# Editing a minibinder against a transposase IS200-like domain

The binder covers a surface made largely of loops, bordered by short stretches of helix and strand. One side is rich in charged residues, while the other mixes aromatic and aliphatic side chains with polar groups. This surface belongs to a transposase IS200-like domain-containing protein from the PVC group.

Target sequence: MNRETLPQRKKLPHEIPPWVQLGTRHFITINCEKRDADILCREPTATALLESATFYEQIGRWYMWLMMIMPDHLHFIATFDLQRGVRPIVRAWKSYQAAKLSINWQSDFFEHRLRNDKEYEEKTHYVRMNPVRKGLVQTTEEWPFVMDRIRMIEQT

Starting binder, 63 residues: SKEFEIDGYTVEVLGKLSPFTSPAAALYKDGKLKAVHKLKTPPSKVENPEYKKVLKKVKKKLQ

Computed backbone of the complex, before any changes:
């Protein structure tokens, strides 16, 4: 097990910033314009997307619970900086990736607020199972194009 | 990352994309991702027999 991502038990899981603890989770789907082709699940694109998501977390735009990258779309569940707003943050992130990585996104995206822990858990399961349902892997743990906060926490 | 071709598939070898994922081989045909194989998983565990043969050749090439 790699302990560098959660290097010590001295950093408690509940050191999550108060605004995250008091905030709500949102489920986001962003589609590529071209469907049925592998746009996103290739290097260096996949790595760059995950690093950019981490950067947005570092600067306080969102707190990432789960990001799942599929060949022609991505899903994520995050808590957002509501003073900036969910939609402006996602639009800026999409625009940056489009310019940097030459990704042609669909112009809009899907957004749905998760009302409680049950909806969060159900959506998390749905997202994790996506590559298995597509027949690309046999188990969710085999998919490499993912950032999954809960699994990282559970490894400690 | 390394790319090579086996039996009409383009194979991309991926390192760890994040601290909690494993190295993997991604199989492409005609611009579409067809299967992903965790490099610590035996090819015999792959559900689709077509990919199993390709993945065995991938595993041998990476030895």
């Amino acid at each position: 097990m790699n302990r560098e991502t959660l290097p010590q038990r001295k950093k408690l899981p509940h050191e999550i910033p108060p605004w995250v603890q008091l905030g709500t989770r949102h489920f986001i789907t962003i589609n590529c314009e071209k469907r049925d082709a592998d746009i996103l699940c290739r290097e260096p694109t996949a790595t760059a997307l995950l690093e950019s998501a981490t950067f947005y977390e570092q600067i306080g735009r969102w707190y990432m619970w789960l990001m799942m990258i599929m060949p022609d779309h991505l899903h994520f569940i995050a808590t957002f900086d509501l003073q900036r707003g969910v939609r402006p943050i996602v639009r800026a992130w999409k625009s940056y990736q489009a310019a940097k990585l030459s990704i042609n996104w669909q112009s809009d995206f899907f957004e749905h607020r998760l009302r409680n822990d049950k909806e969060y858990e159900e959506k998390t399961h749905y997202v994790r199972m996506n590559p298995v349902r597509k027949g690309l892997v046999q188990t969710t743990e085999e998919w490499p194009f993912v950032m999954d906060r809960i699994r990282m926490i559970e490894q400690t | 990352s390394k790319e090579f071709e086996i039996d009409g598939y383009t194979v991309e070898v991926l390192g760890k994309l994040s601290p909690f994922t494993s190295p993997a081989a991604a199989l492409y045909k005609d611009g579409k991702l067809k299967a992903v194989h965790k490099l610590k998983t035996p090819p015999s565990k792959v559900e689709n027999p077509e990919y199993k043969k390709v993945l065995k050749k991938v595993k041998k090439k990476l030895q």

At the start, binder Leu14 and Leu17 lie against target Phe145, and binder Leu33 and Val36 against target Trp143. Binder Gly31 and Val36 form backbone hydrogen bonds with target Asp38 and Leu136, respectively.

All structures and effects on binding are computed estimates, untested by experiment. Each design is made from, and compared with, the best one so far, called the parent.

## Design 1: L17F

Compared with the parent, the binder carrying L17F shows a large loss of predicted affinity. Leu17, in a binder loop, rests against target Pro144 and Phe145. With phenylalanine there, the binder cannot be placed reliably. The ring preserves hydrophobicity, so its bulk or flat shape may be the difficulty. Leu17 stays.

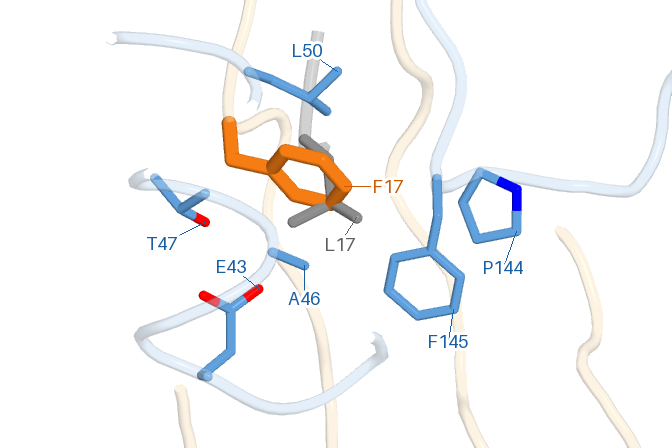
L17F, with the old side chain gray, the new one orange, and target residues including Leu50, Pro144 and Phe145 blue. Each close-up shows one of several predicted models, with close polar atoms joined by dashes; the text goes by what most predictions agree on, which may be fewer bonds.

## Design 2: F20N and Y28S

Applied to the parent, F20N and Y28S are predicted to favor binding strongly. In the binder loop, Phe20 lies across target Val146, Met147, Asp148 and Met152, whereas the smaller, polar Asn20 meets Arg151 and Met152. On binder strand 3, Ser28 gives up the tyrosine's contact with target Arg42 and its hydrogen bonds to Asp38 and the Cys41 backbone.

Meanwhile, binder Ser18 gains a hydrogen bond to the target Val146 backbone, and binder Leu17 trades target Pro144 for Ala46 and Leu50. Removing bulk may let the loop settle differently, though neither edit can be credited alone. Both carry forward.

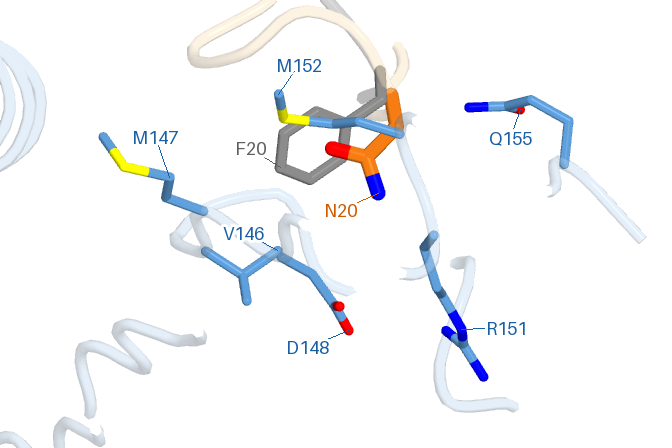
F20N beside target Val146, Asp148, Arg151 and Met152.

## Design 3: T21S and E47K

The predicted binding outlook for T21S with E47K is positive. Both lie in binder loops. Ser21 loses the threonine's contact with target Pro144, while Lys47 reaches target Gln138, where glutamate had no stable partner. Binder Leu17 returns to Pro144 and binder Lys38 meets target Glu142, although a few other contacts lapse. Lysine's longer reach may help, but this pair does not separate the edits. The design becomes the parent.

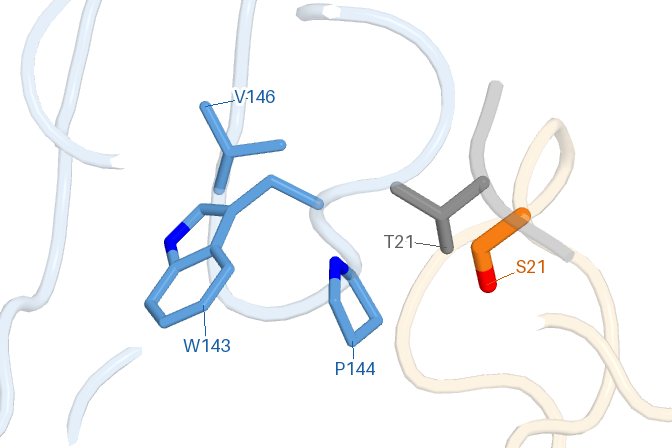
T21S near target Trp143, Pro144 and Val146.

## Design 4: E12H and V36F

The computed result for E12H with V36F is much weaker binding. Glu12, on binder strand 2, hydrogen-bonds to the target Glu43 backbone. Val36, on strand 4, pairs with the target Leu136 backbone and sits against Trp143 and Pro144. The variant has no dependable bound arrangement. A large ring could disturb that close pairing, but the histidine may also contribute. Neither edit is kept.

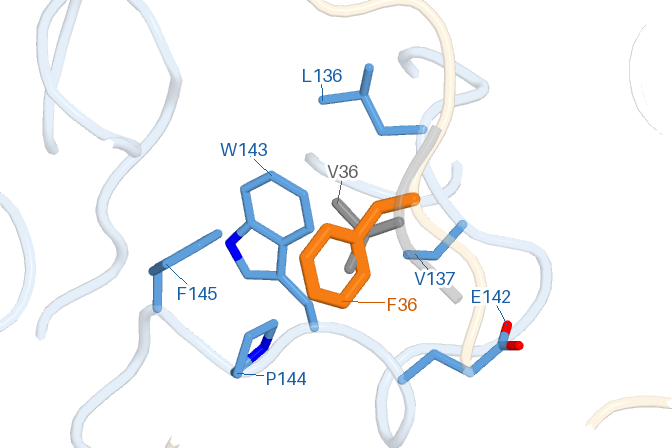
V36F among target Leu136, Trp143 and Pro144.

## Design 5: E12Q

According to the prediction, the E12Q variant binds about as well as the parent. Binder Gln12 retains the hydrogen bond to the target Glu43 backbone, adds one to the Cys41 backbone and touches Arg42. Extra hydrogen bonds need not pay, since polar groups give up water to make them. The parent keeps Glu12.

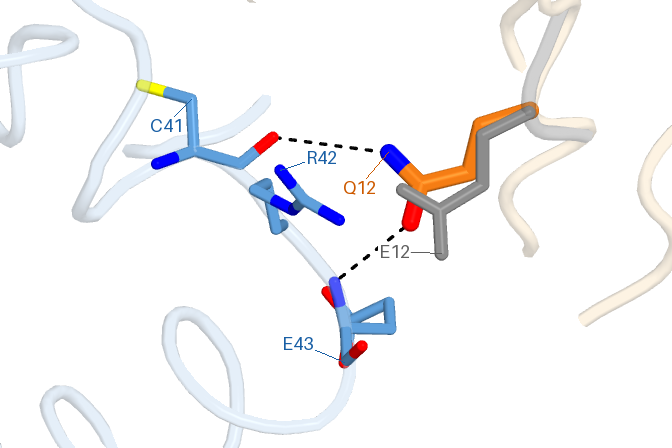
E12Q beside target Cys41, Arg42 and Glu43.

## Design 6: L17E and K45A

Here L17E and K45A sharply lower predicted binding. Binder Glu17 abandons target Pro144 and Phe145, and binder Glu12 loses target Glu43. In the other edited loop, Lys45 only grazes target Gln138, while Ala45 hydrogen-bonds to it through the backbone. Binder His37 and Lys47 also gain interactions there. The likelier cost is therefore a charge facing a nonpolar patch, though the edits are not separated. Both are dropped.

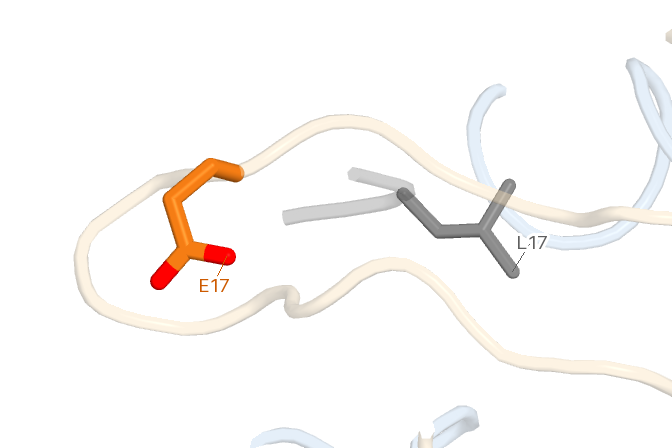
L17E, with the old binder overlaid on the new pose and no target residue near enough to draw.

## Design 7: E12D and V36L

Relative to the parent, the binder carrying E12D and V36L shows a steep fall in expected affinity. No trustworthy complex emerges, so only the old contacts offer clues. Aspartate may be too short to reach the target Glu43 backbone. Leucine, longer than valine and less suited to a strand, may fit poorly against target Trp143 and Pro144. The parent stands.

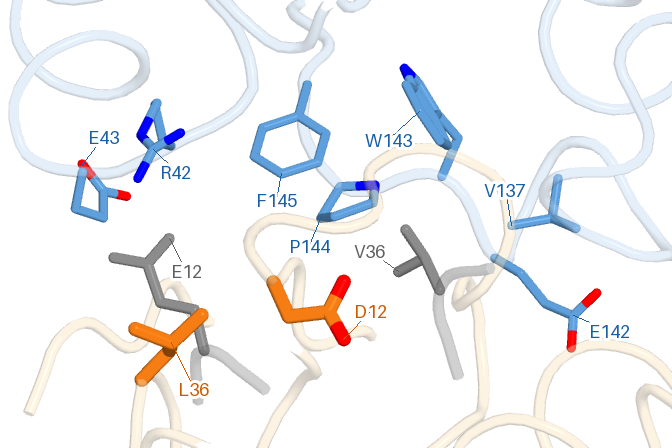
V36L and E12D overlaid on the parent's pose, near target Glu43, Trp143 and Pro144.

## Design 8: E12L and L17N

Introduced into the parent, E12L and L17N are expected to disfavor binding heavily, and the binder's placement becomes uncertain. Leucine cannot supply binder Glu12's side-chain hydrogen bond to target Glu43, while asparagine offers a polar amide where binder Leu17 covered target Pro144 and Phe145. Either change could matter, and neither is retained.

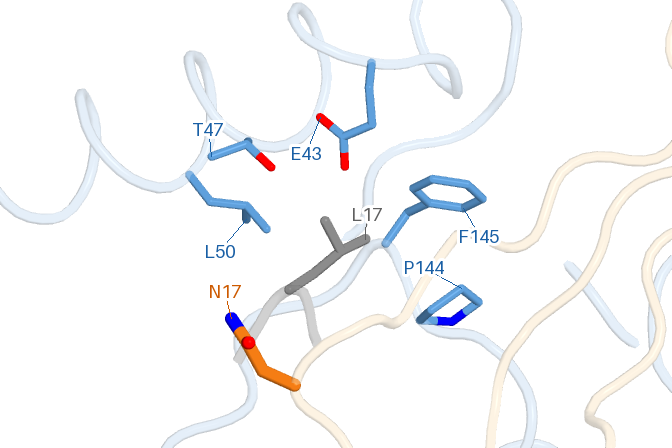
L17N overlaid on the parent's pose, near target Leu50, Pro144 and Phe145.

## Design 9: N20Y

For N20Y, the modelled binding outlook is roughly neutral. In the current parent, binder Asn20 touches target Gln155; Tyr20 instead lies against Asp148 and Met152. This loop position apparently accepts quite different side chains, which cautions against attributing design 2 simply to losing a ring here. Asn20 remains.

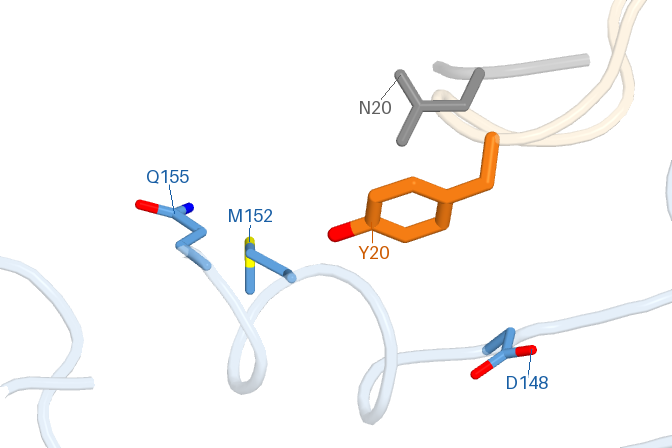
N20Y with target Asp148, Met152 and Gln155.

## Design 10: K32R and A35F

Binding is computed to be far weaker with K32R and A35F. On binder strand 4, Lys32 rests against target Asp36 and Ala35 brushes target Leu136. The variant yields no reliable pose to inspect. Arginine conserves charge, whereas phenylalanine adds considerable bulk beside the backbone pairing at binder Val36, making crowding plausible. The pair is discarded.

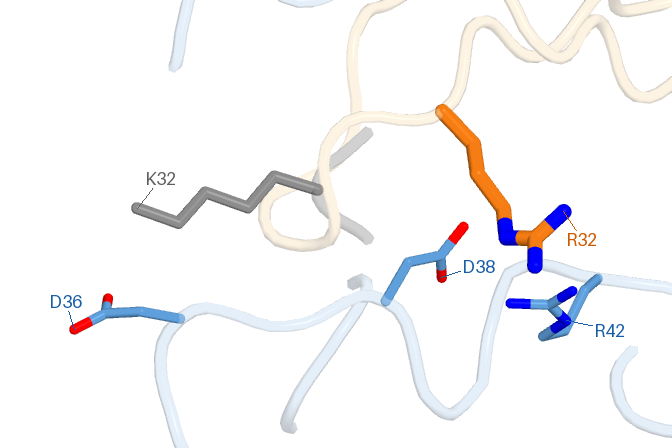
K32R overlaid on the parent's pose, near target Asp36, Asp38 and Arg42.

## Design 11: A24S

The A24S variant is predicted to bind better than the parent. Ala24, on binder strand 3, has no persistent target contact, and serine's added hydroxyl brings only a light touch on target Glu142 and Pro144. Elsewhere, binder His37 gains contact with target Gln138, and the Lys47 backbone hydrogen-bonds to that same residue. The benefit may thus be indirect, through how the binder seats. A24S carries forward.

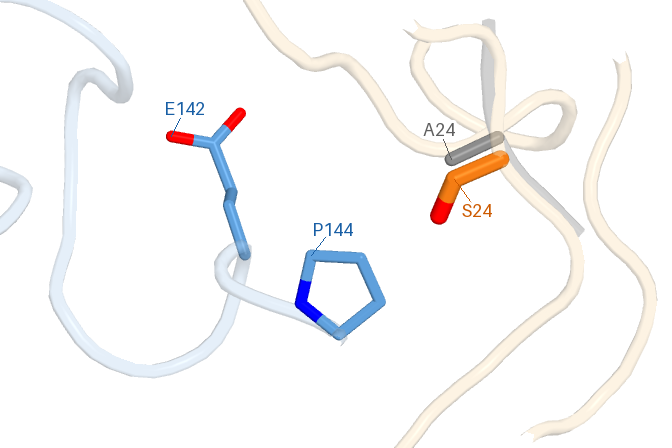
A24S near target Glu142 and Pro144.

## Design 12: L33Y and K34S

Here L33Y and K34S greatly reduce modelled binding, leaving no convincing docked arrangement. On binder strand 4, Leu33 nestles among target Asp38, Pro71, Leu136 and Trp143, while Lys34 only skims Gly135 and Leu136. Tyrosine may be too large or polar for this mostly hydrophobic site, although a cost from the serine cannot be excluded. The parent is unchanged.

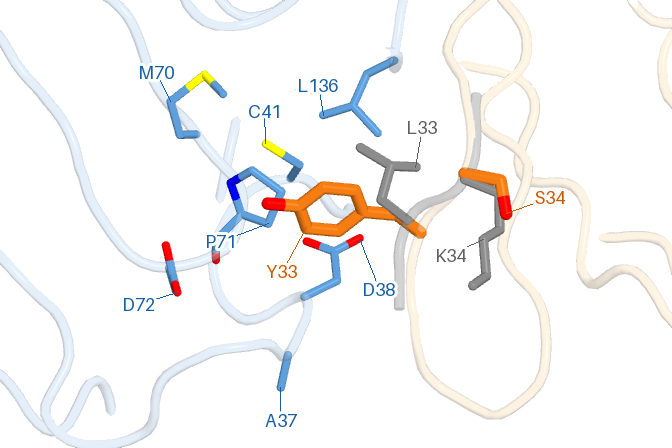
L33Y and K34S overlaid on the parent's pose, near target Asp38, Pro71 and Leu136.

## Design 13: K47E

Against the parent, the binder carrying K47E shows a large drop in computed affinity. Binder Lys47 lies along target Gln138 and hydrogen-bonds to it through the backbone. Glutamate does neither, and binder His37 and Lys45 lose Gln138 too. This isolated reversal suggests that lysine supports the whole cluster, and that it contributed in design 3. Lys47 stays.

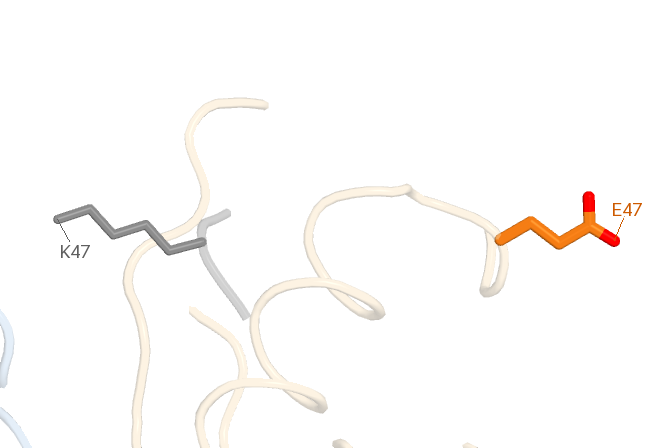
K47E, with the old binder overlaid on the new pose and no target residue within drawing distance.

## Design 14: S18A and A35E

Applied to the parent, S18A and A35E strongly disfavor predicted binding. Lacking a hydroxyl, binder Ala18 loses the hydrogen bond to the target Val146 backbone. Binder Glu35 loses alanine's faint contact with target Leu136. The binder also shifts, shedding contacts with target Pro144 and Gln138. The missing hydrogen bond, the added charge or both may be responsible. Neither edit is kept.

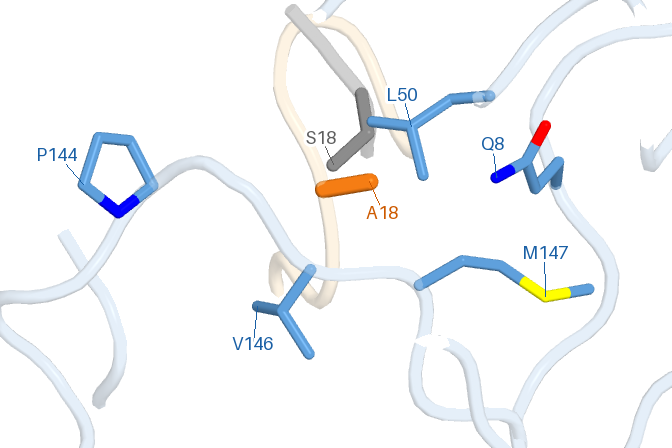
S18A near target Pro144, Val146 and Met147.

## Design 15: K32R

The predicted outlook for K32R alone is essentially neutral. Binder Arg32 keeps lysine's contact with target Asp36 and adds a hydrogen bond to its backbone. Either long, positive side chain seems to suit this acidic neighbor, pointing to A35F as the likelier problem in design 10. Lys32 remains.

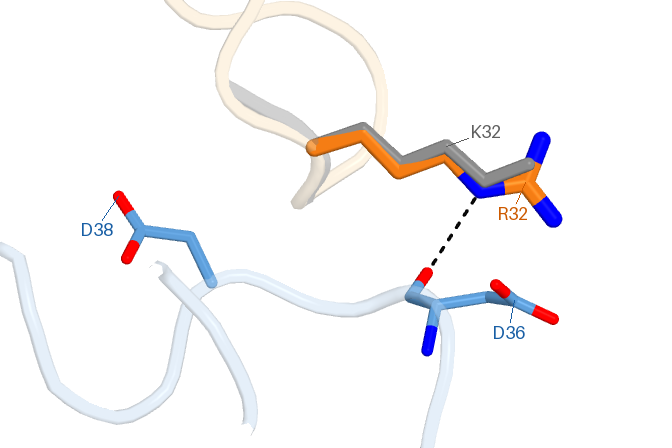
K32R beside target Asp36 and Asp38.

## Design 16: L14E

The computation for L14E gives much weaker binding. Leu14, on binder strand 2, touches target Glu43 and Phe145; glutamate keeps only Glu43. This probably exchanges hydrophobic packing for repulsion between like charges. The binder also loses the Ser18 hydrogen bond and the contacts made by Ser1 and Pro19. Leu14 stays.

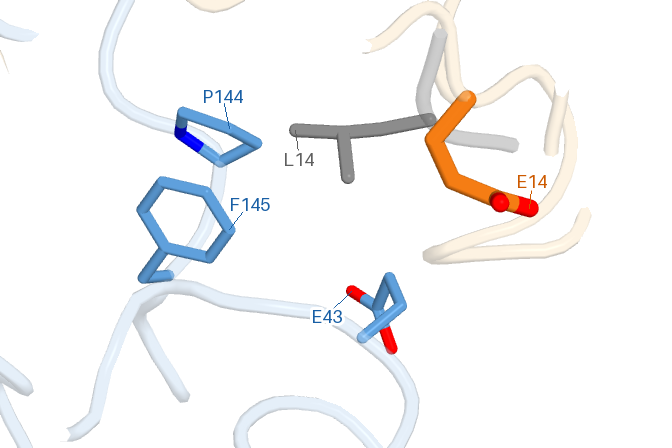
L14E near target Glu43, Pro144 and Phe145.

## The final binder: F20N, T21S, A24S, Y28S and E47K

Design 11 is the best overall. It is predicted to bind far better than the starting binder, with a confidently modelled interface.

Final sequence: SKEFEIDGYTVEVLGKLSPNSSPSAALSKDGKLKAVHKLKTPPSKVKNPEYKKVLKKVKKKLQ

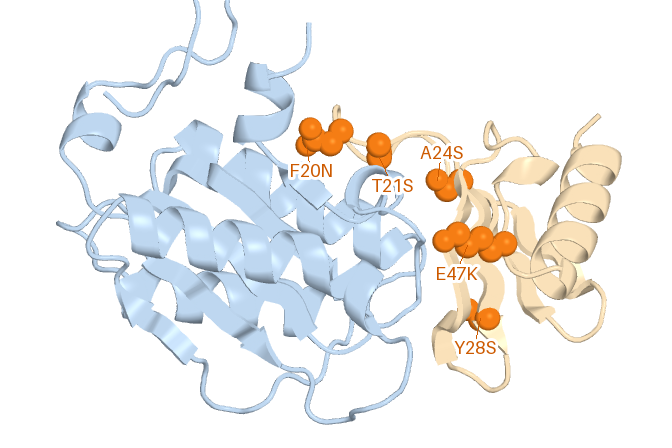
The final complex, with the target pale blue, the binder pale orange and side chains that differ from the start as orange spheres.

## What this target wants from a binder

The predictions favor aliphatic side chains at the center: binder Leu14 and Leu17 against target Phe145, and Leu33 and Val36 against target Trp143. Around them, they favor hydrogen bonds to the target backbone from the binder's Ser18 hydroxyl and the main chain of Gly31 and Val36. Binder Lys47, apparently helped by Ser24, maintains the contacts around target Gln138.

There is latitude at binder position 12 for glutamate or glutamine, at 20 for asparagine or tyrosine, and at 32 for lysine or arginine. Serines at 21 and 28 belong to favored combinations, but their separate worth is unknown.

The predictions argue against glutamate at binder positions 14 and 47 and phenylalanine at 17. Less certainly, because the evidence comes from paired edits, they also discourage polar residues at 17 and larger side chains at 33, 35 and 36.